Mutating a minibinder against an MpsC domain protein from Fusibacter

The binder covered a largely helical face of the target, the Na+-translocating membrane potential-generating system MpsC domain-containing protein from Fusibacter. Leucine, valine, isoleucine and phenylalanine side chains made up much of this surface, with charged and polar groups among them. All structures and binding effects described here were computed, and none was measured.

Target sequence: MNVKKEYERIILSKYVGHIKRVGGRGPKNIYVKIEDRHITINFALVFSPLEKFVYENLENASTLLTDLYNRVGHIIIPDFIDELSQEMQQPIEYVDYVIDVDNNSFQIILKSRSSIG

Starting binder, 92 residues: SEEKDEKIREEVFALYLPFIIVVLAAVSNSPDEKIKRAMKGAIERMKEFKNKEAVEKLKKILNSGEFKSLKEKAEKNLDKAEEVLDEIEELL

Predicted structure:
């Protein structure tokens, strides 16, 4: 229990720090949940004026922004995984990145080699 | 490292450039010097990144019905477009 909660806190802190360093959109309402070998990082974004304008004025904005966020994730998530794997002293694998722009809901799903906590 | 982080920041910014240029193109018929300056800066940054995939995405958007709709809405909501233009100028 305490070990799992401690790692959830560490992963959360490390993800927020990583995003700030690489210029990602500032996450809000972030929480991390560990279940066995699965690590989920759940968050919303603080949208910029550019993103708000696109969303409000372009009919297929959700599809286009989802593509943008997927491409951004392709760059930042592997780098974060490398840092997290070092912190946790085990390989961490990418599983999925679930993006729902309309509900402002983002979920990164990772998998450790060994059960955490 | 700081060098790695800077490279990632630039790669991420390059992914935003097509959307920046789409918004600028939507309002480009204005004689506003802020728009002209932002367009010049965005074009220079686009050349700098040489991102072929981003260029192709931009061409698709500019030739789409979505762009026509964006241009019409931008013309009707110039106050909101001005806020976006301020953001873009700061980024460039």

The binder's first helix ran from target R21 and V22, past V72 and L68, to L50 and F53. Its third helix met target D67 and R71, and its fourth lay along target S48 to N60. Each trial mutated the template, meaning the best design so far.

With D32H, predicted binding came out about equal to the template's. Neither side chain at this binder loop position made a steady contact with the target, and the mutation was not kept.

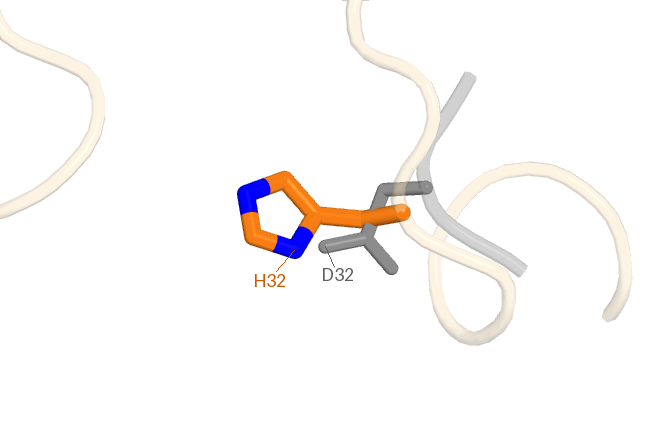
Binder D32H, with no target residue near enough to draw; close-ups show old side chains in gray, new ones in orange and target residues in blue. The close-ups each come from a single predicted structure, whose polar contacts are dashed; the text counts only contacts that most of the models share.

As long as V12F/E66Q/F67Y/K80M was included, the binder was predicted to fall far short of the template. In the template, V12 rested on target V72, E66 on N60 and K80 on F53, while F67 grazed L58. The variant could not be placed reliably. A phenyl ring may have been too bulky at position 12, but no mutation was isolated.

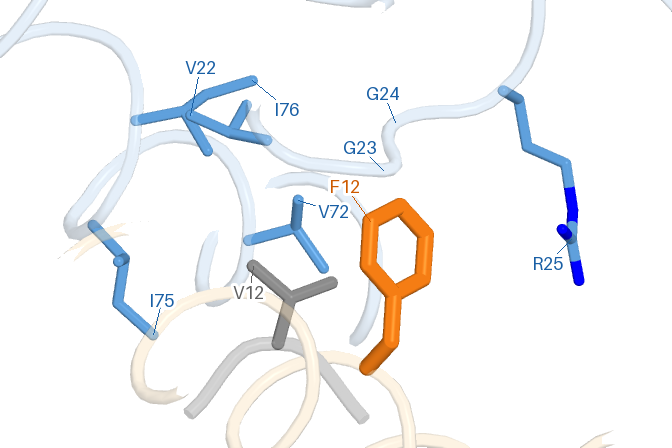
Binder V12F, overlaid on the earlier pose, near target V22, V72, I75 and I76.

Introducing A38G gave no real shift in predicted binding. This second-helix position had no lasting target contact with or without its methyl group, and the template stayed.

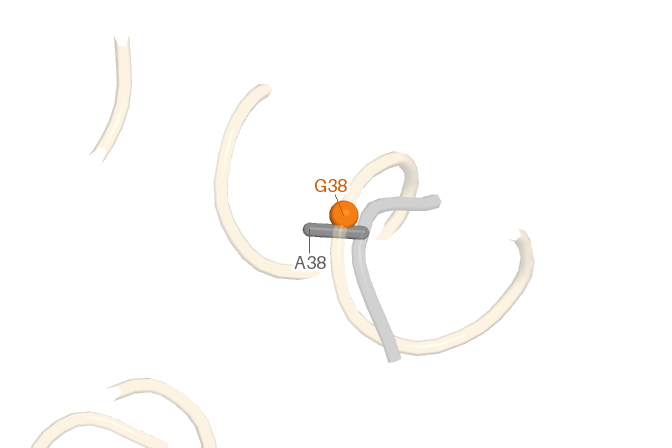
Binder A38G, with no target residue within drawing range.

Following E87L, the modelled complex was less stable. The fourth-helix glutamate had hydrogen-bonded to target S48 and the backbone of L50, whereas leucine only leaned on P49. Backbone NH groups at the start of a helix lack their usual partners, which probably made a carboxylate useful here.

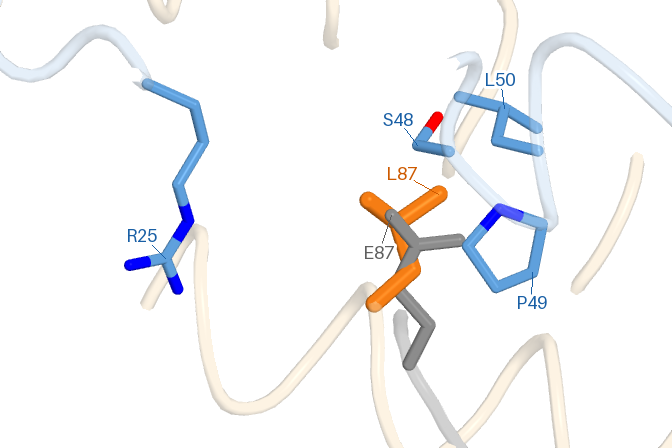
Binder E87L beside target S48, P49 and L50.

For K4M/I8T/L70I/A74N, the predicted effect on binding was strongly unfavorable. Position 4 lost its salt bridge to target D79, and T8 kept V22 but no longer reached D79. On the fourth helix, I70 and N74 gave up the packing around target F53, N57 and L58. The pose also shifted, so the blame could not be divided.

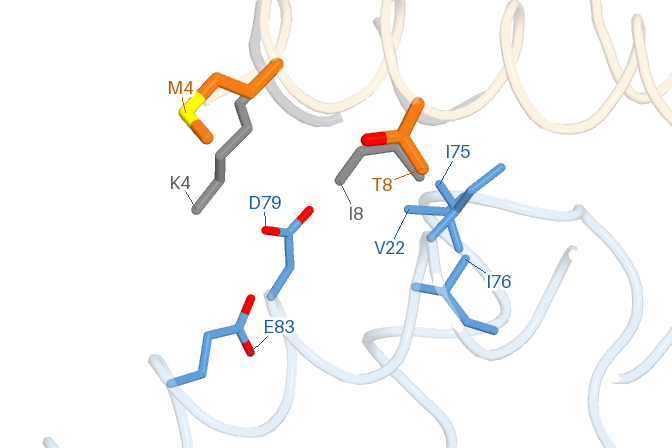
Binder I8T and K4M near target V22, I75, I76 and D79.

What E90K did to predicted binding was essentially nothing. The charge reversal lay near the binder's C-terminus, where neither residue engaged the target, and it was not kept.

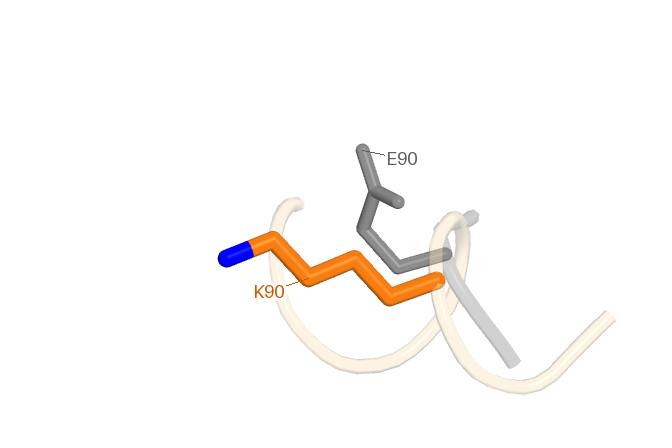
Binder E90K, with no target residue close enough to show.

With K73L, predicted binding came out weaker than the template's. The fourth-helix lysine had lain against target N57, while leucine turned to L58. Binder F19 also lost target L64, and binder A74 lost F53. The long, flexible lysine seemed a better fit for this polar edge.

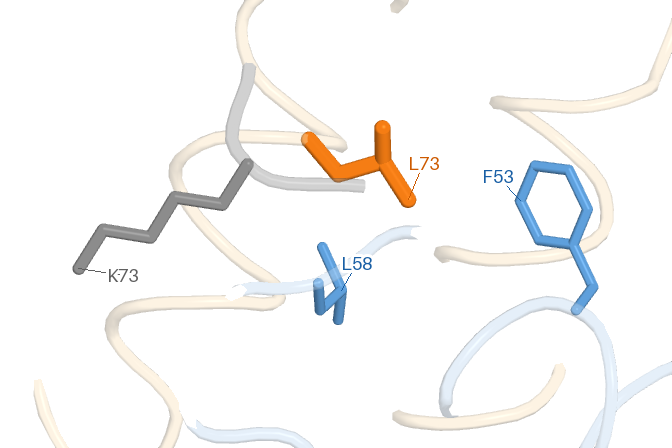
Binder K73L near target F53 and L58, with the old binder overlaid on the new pose.

When V12I/F19L/A38G/G41N was included, the binder was predicted to outbind the template. Isoleucine, one carbon larger than valine, kept target V72 and added I76. L19 held on to target V54 but lost the phenylalanine's contacts with L64 and L68. G38 and N41 stayed clear of the target. Fuller packing at position 12 was a plausible cause, though only A38G had been tried alone, to no effect. This variant became the template.

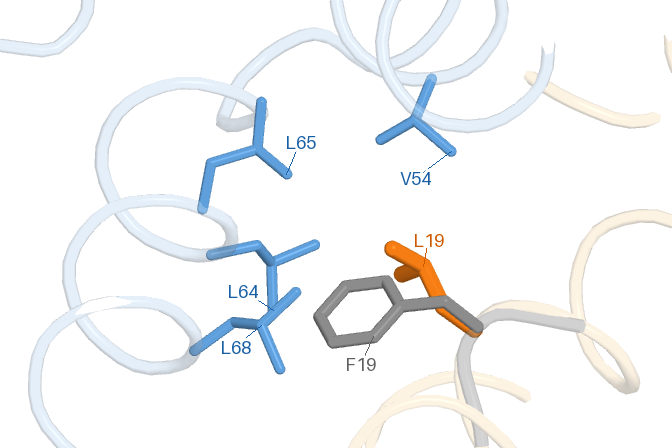
Binder F19L among target V54, L64, L65 and L68.

Introducing E87M brought a decline in predicted binding. Methionine lay against target S48, P49 and L50 but made neither of the glutamate's hydrogen bonds. As with leucine, nonpolar contact apparently did not repay their loss.

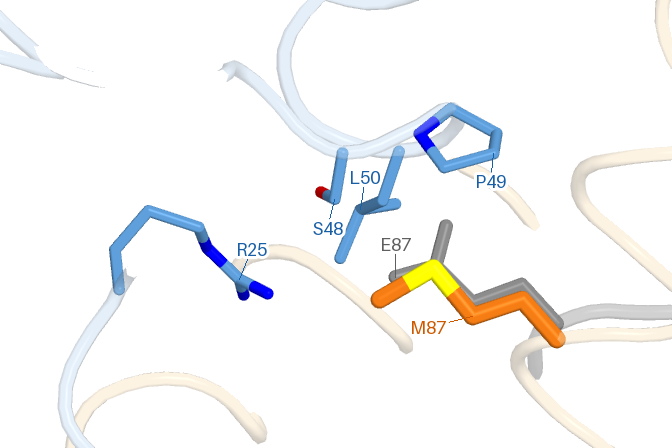
Binder E87M beside target S48, P49 and L50.

Following F13Q/Y16W/K76A/V84I, the modelled complex was far less stable. Tryptophan spread onto target L50 and Y69 but lost the tyrosine's hydrogen bond to E51. I84 left the patch of target P49, L50 and F53 that valine had covered. Either loss could have mattered, as could indirect effects from positions 13 and 76, which lay off the interface.

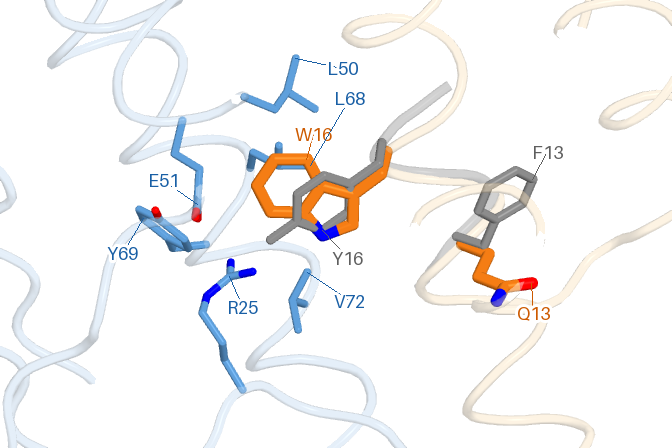
Binder Y16W and F13Q, with target L50, E51, L68 and Y69.

For I20L/I61W/S69R/L70V, the computed effect on binding was strongly unfavorable. Position 20 still only brushed target L50. W61 lost the isoleucine's contact with target L64, and the shorter V70 kept L58 but not N57. R69 gained a salt bridge to target E59, yet those from binder E53 and K57 to target R71 and D67 disappeared. The tryptophan may have unseated the third helix, but it was not tested alone.

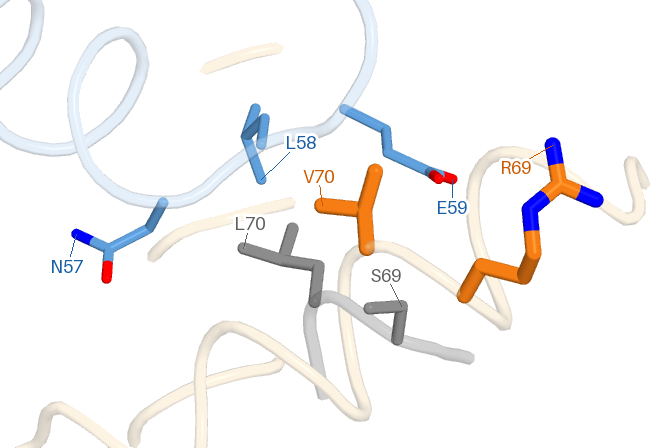
Binder L70V and S69R near target N57, L58 and E59.

What D79E did to predicted binding was improve it. This fourth-helix binder position had no steady target contact before or after. Elsewhere, binder L19 picked up target L50, and binder E66 stopped packing against N60. Glutamate favors helices more than aspartate does, which may have helped, but the contacts offered no clear explanation. The mutation joined the template.

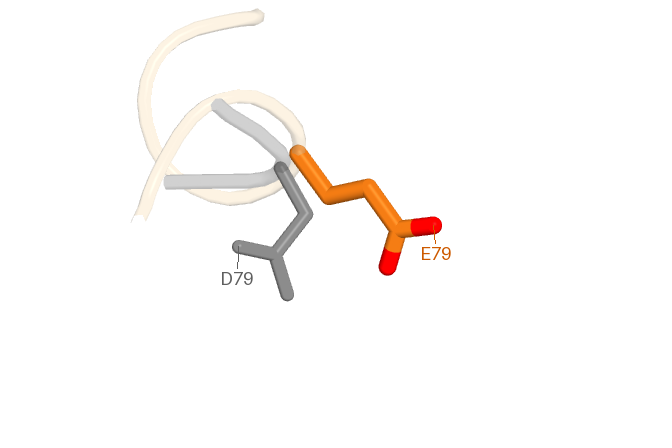
Binder D79E, with no target residue near enough to draw.

With K4E/R9S/E11G/E87Y, predicted binding came out much weaker than the template's. E4 lost the salt bridge to target D79, and S9 bonded to the backbone of target V22 in place of R21. G11 still only skimmed target I75, though glycine may have loosened the helix. Y87 covered target S48, P49 and L50 without the glutamate's hydrogen bonds. Any of these could have contributed.

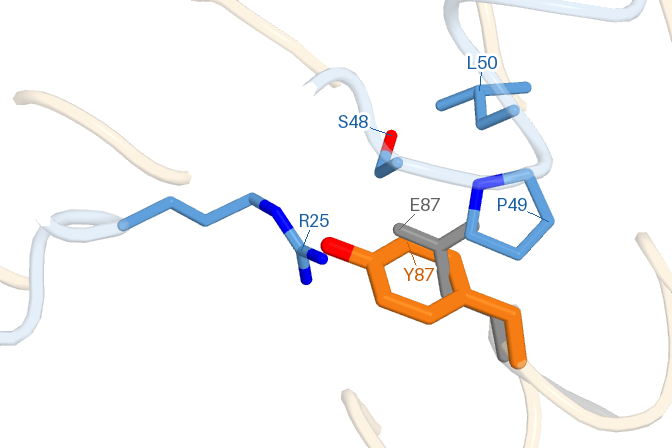
Binder E87Y beside target S48, P49 and L50.

When L15I/E53W/E83N/E87I was included, the binder was predicted to track the template closely. I15 added target L68 to its contacts with R71, V72 and I75. W53 traded a salt bridge to target R71 for packing against L68 and R71, and binder L19 gained L64 and L68. Meanwhile N83 left target P49, and I87 touched P49 but lost the hydrogen bonds. Better packing around L68 may have offset the losses on the fourth helix. The template stayed.

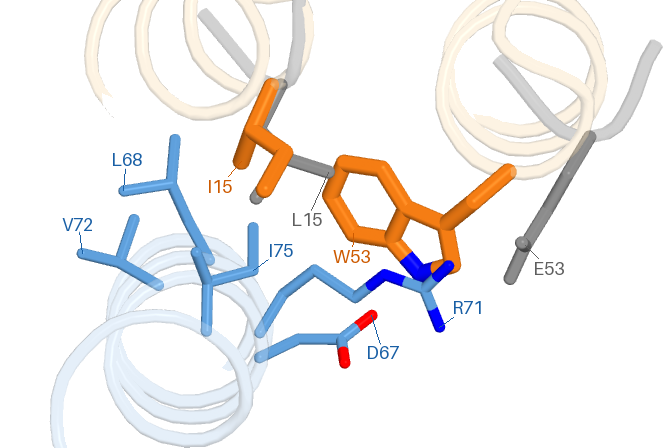
Binder L15I and E53W near target L68, R71, V72 and I75.

Introducing L19N/E66D/F67V/I88V brought a steep decline in predicted binding. In the template, L19 sat on target L50 and V54, E66 hydrogen-bonded to N60, and F67 and I88 lightly touched L58 and L50, respectively. No dependable pose emerged for the variant. A polar amide in the hydrophobic center was a likely culprit, though unproven.

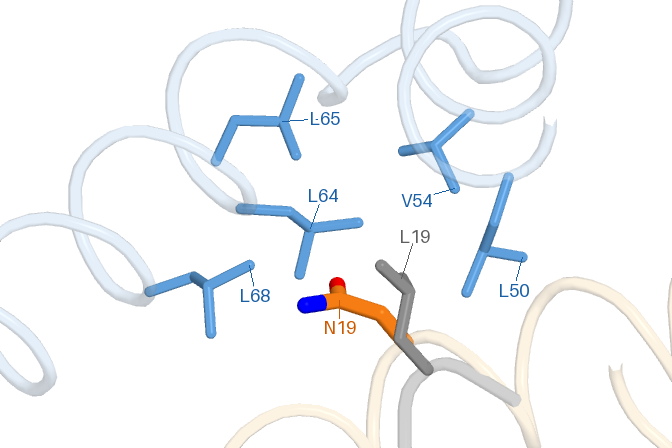
Binder L19N near target L50, V54, L64 and L68.

Following R37E, the modelled complex was less stable. Neither residue at this second-helix position held a target contact, and the only change, binder E66 meeting target L58, did not explain the drop. The reversed charge may have acted through the binder's own fold.

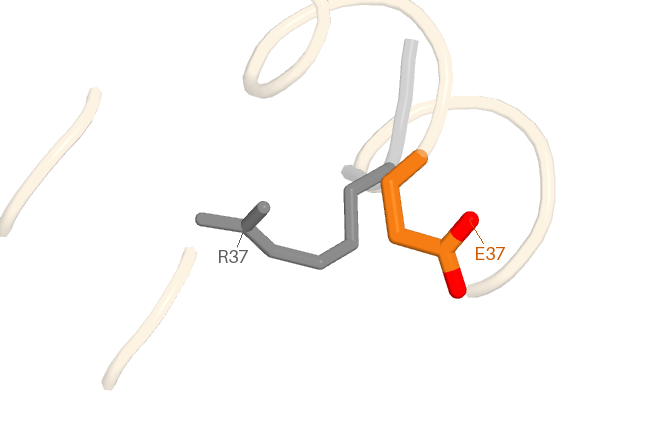
Binder R37E, with no target residue within drawing range.

For V23A, the predicted effect on binding was strongly unfavorable. This first-helix valine had bridged target L50 and F53, while alanine reached only F53. Binder A26 gained F53, but binder A81 lost it. Removing two methyl groups probably left a gap in a closely fitted hydrophobic patch.

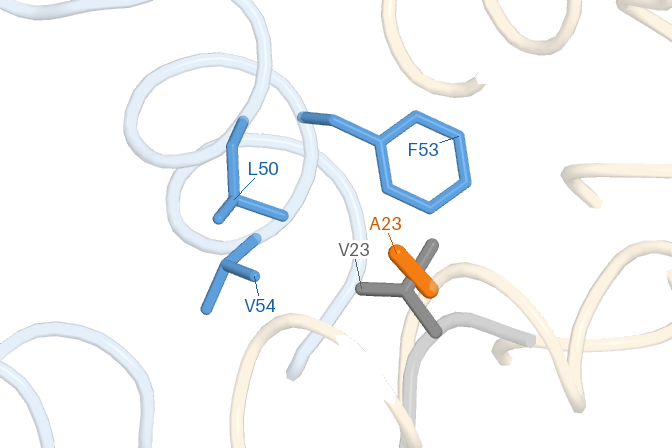
Binder V23A beside target L50, F53 and V54.

The best design carried V12I/F19L/A38G/G41N and D79E. Its interface was modelled with confidence, and it was predicted to bind far better than the starting binder.

Final sequence: SEEKDEKIREEIFALYLPLIIVVLAAVSNSPDEKIKRGMKNAIERMKEFKNKEAVEKLKKILNSGEFKSLKEKAEKNLEKAEEVLDEIEELL

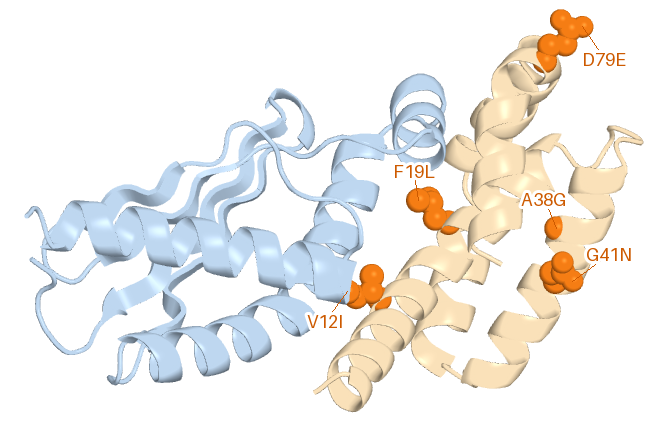
The final complex, with the target in pale blue, the binder in pale orange and side chains that differ from the start as orange spheres.

Overall, the predictions favored a hydrophobic stripe along the binder's first helix, with I8, I12 and L15 over target V22, V72, I75 and I76, and L19 and V23 over target L50, F53 and V54. Single mutations gave the clearest support for valine at 23, lysine at 73 against target N57, and glutamate at 87 to accept hydrogen bonds from target S48 and L50, although the loss of that glutamate was tolerated in one combination.

On weaker evidence from grouped mutations, the predictions also favored binder Y16 bonding to target E51, K4 pairing with target D79, and medium-sized aliphatic side chains at 61, 70 and 84. They argued against shrinking position 23 or swapping 73 or 87 alone for a hydrophobic residue and, more tentatively, against large rings at 12, 16 or 61 and a polar residue at 19. Even away from the interface, the choice of residue counted, with glutamate preferred over aspartate at binder 79 and arginine over glutamate at 37.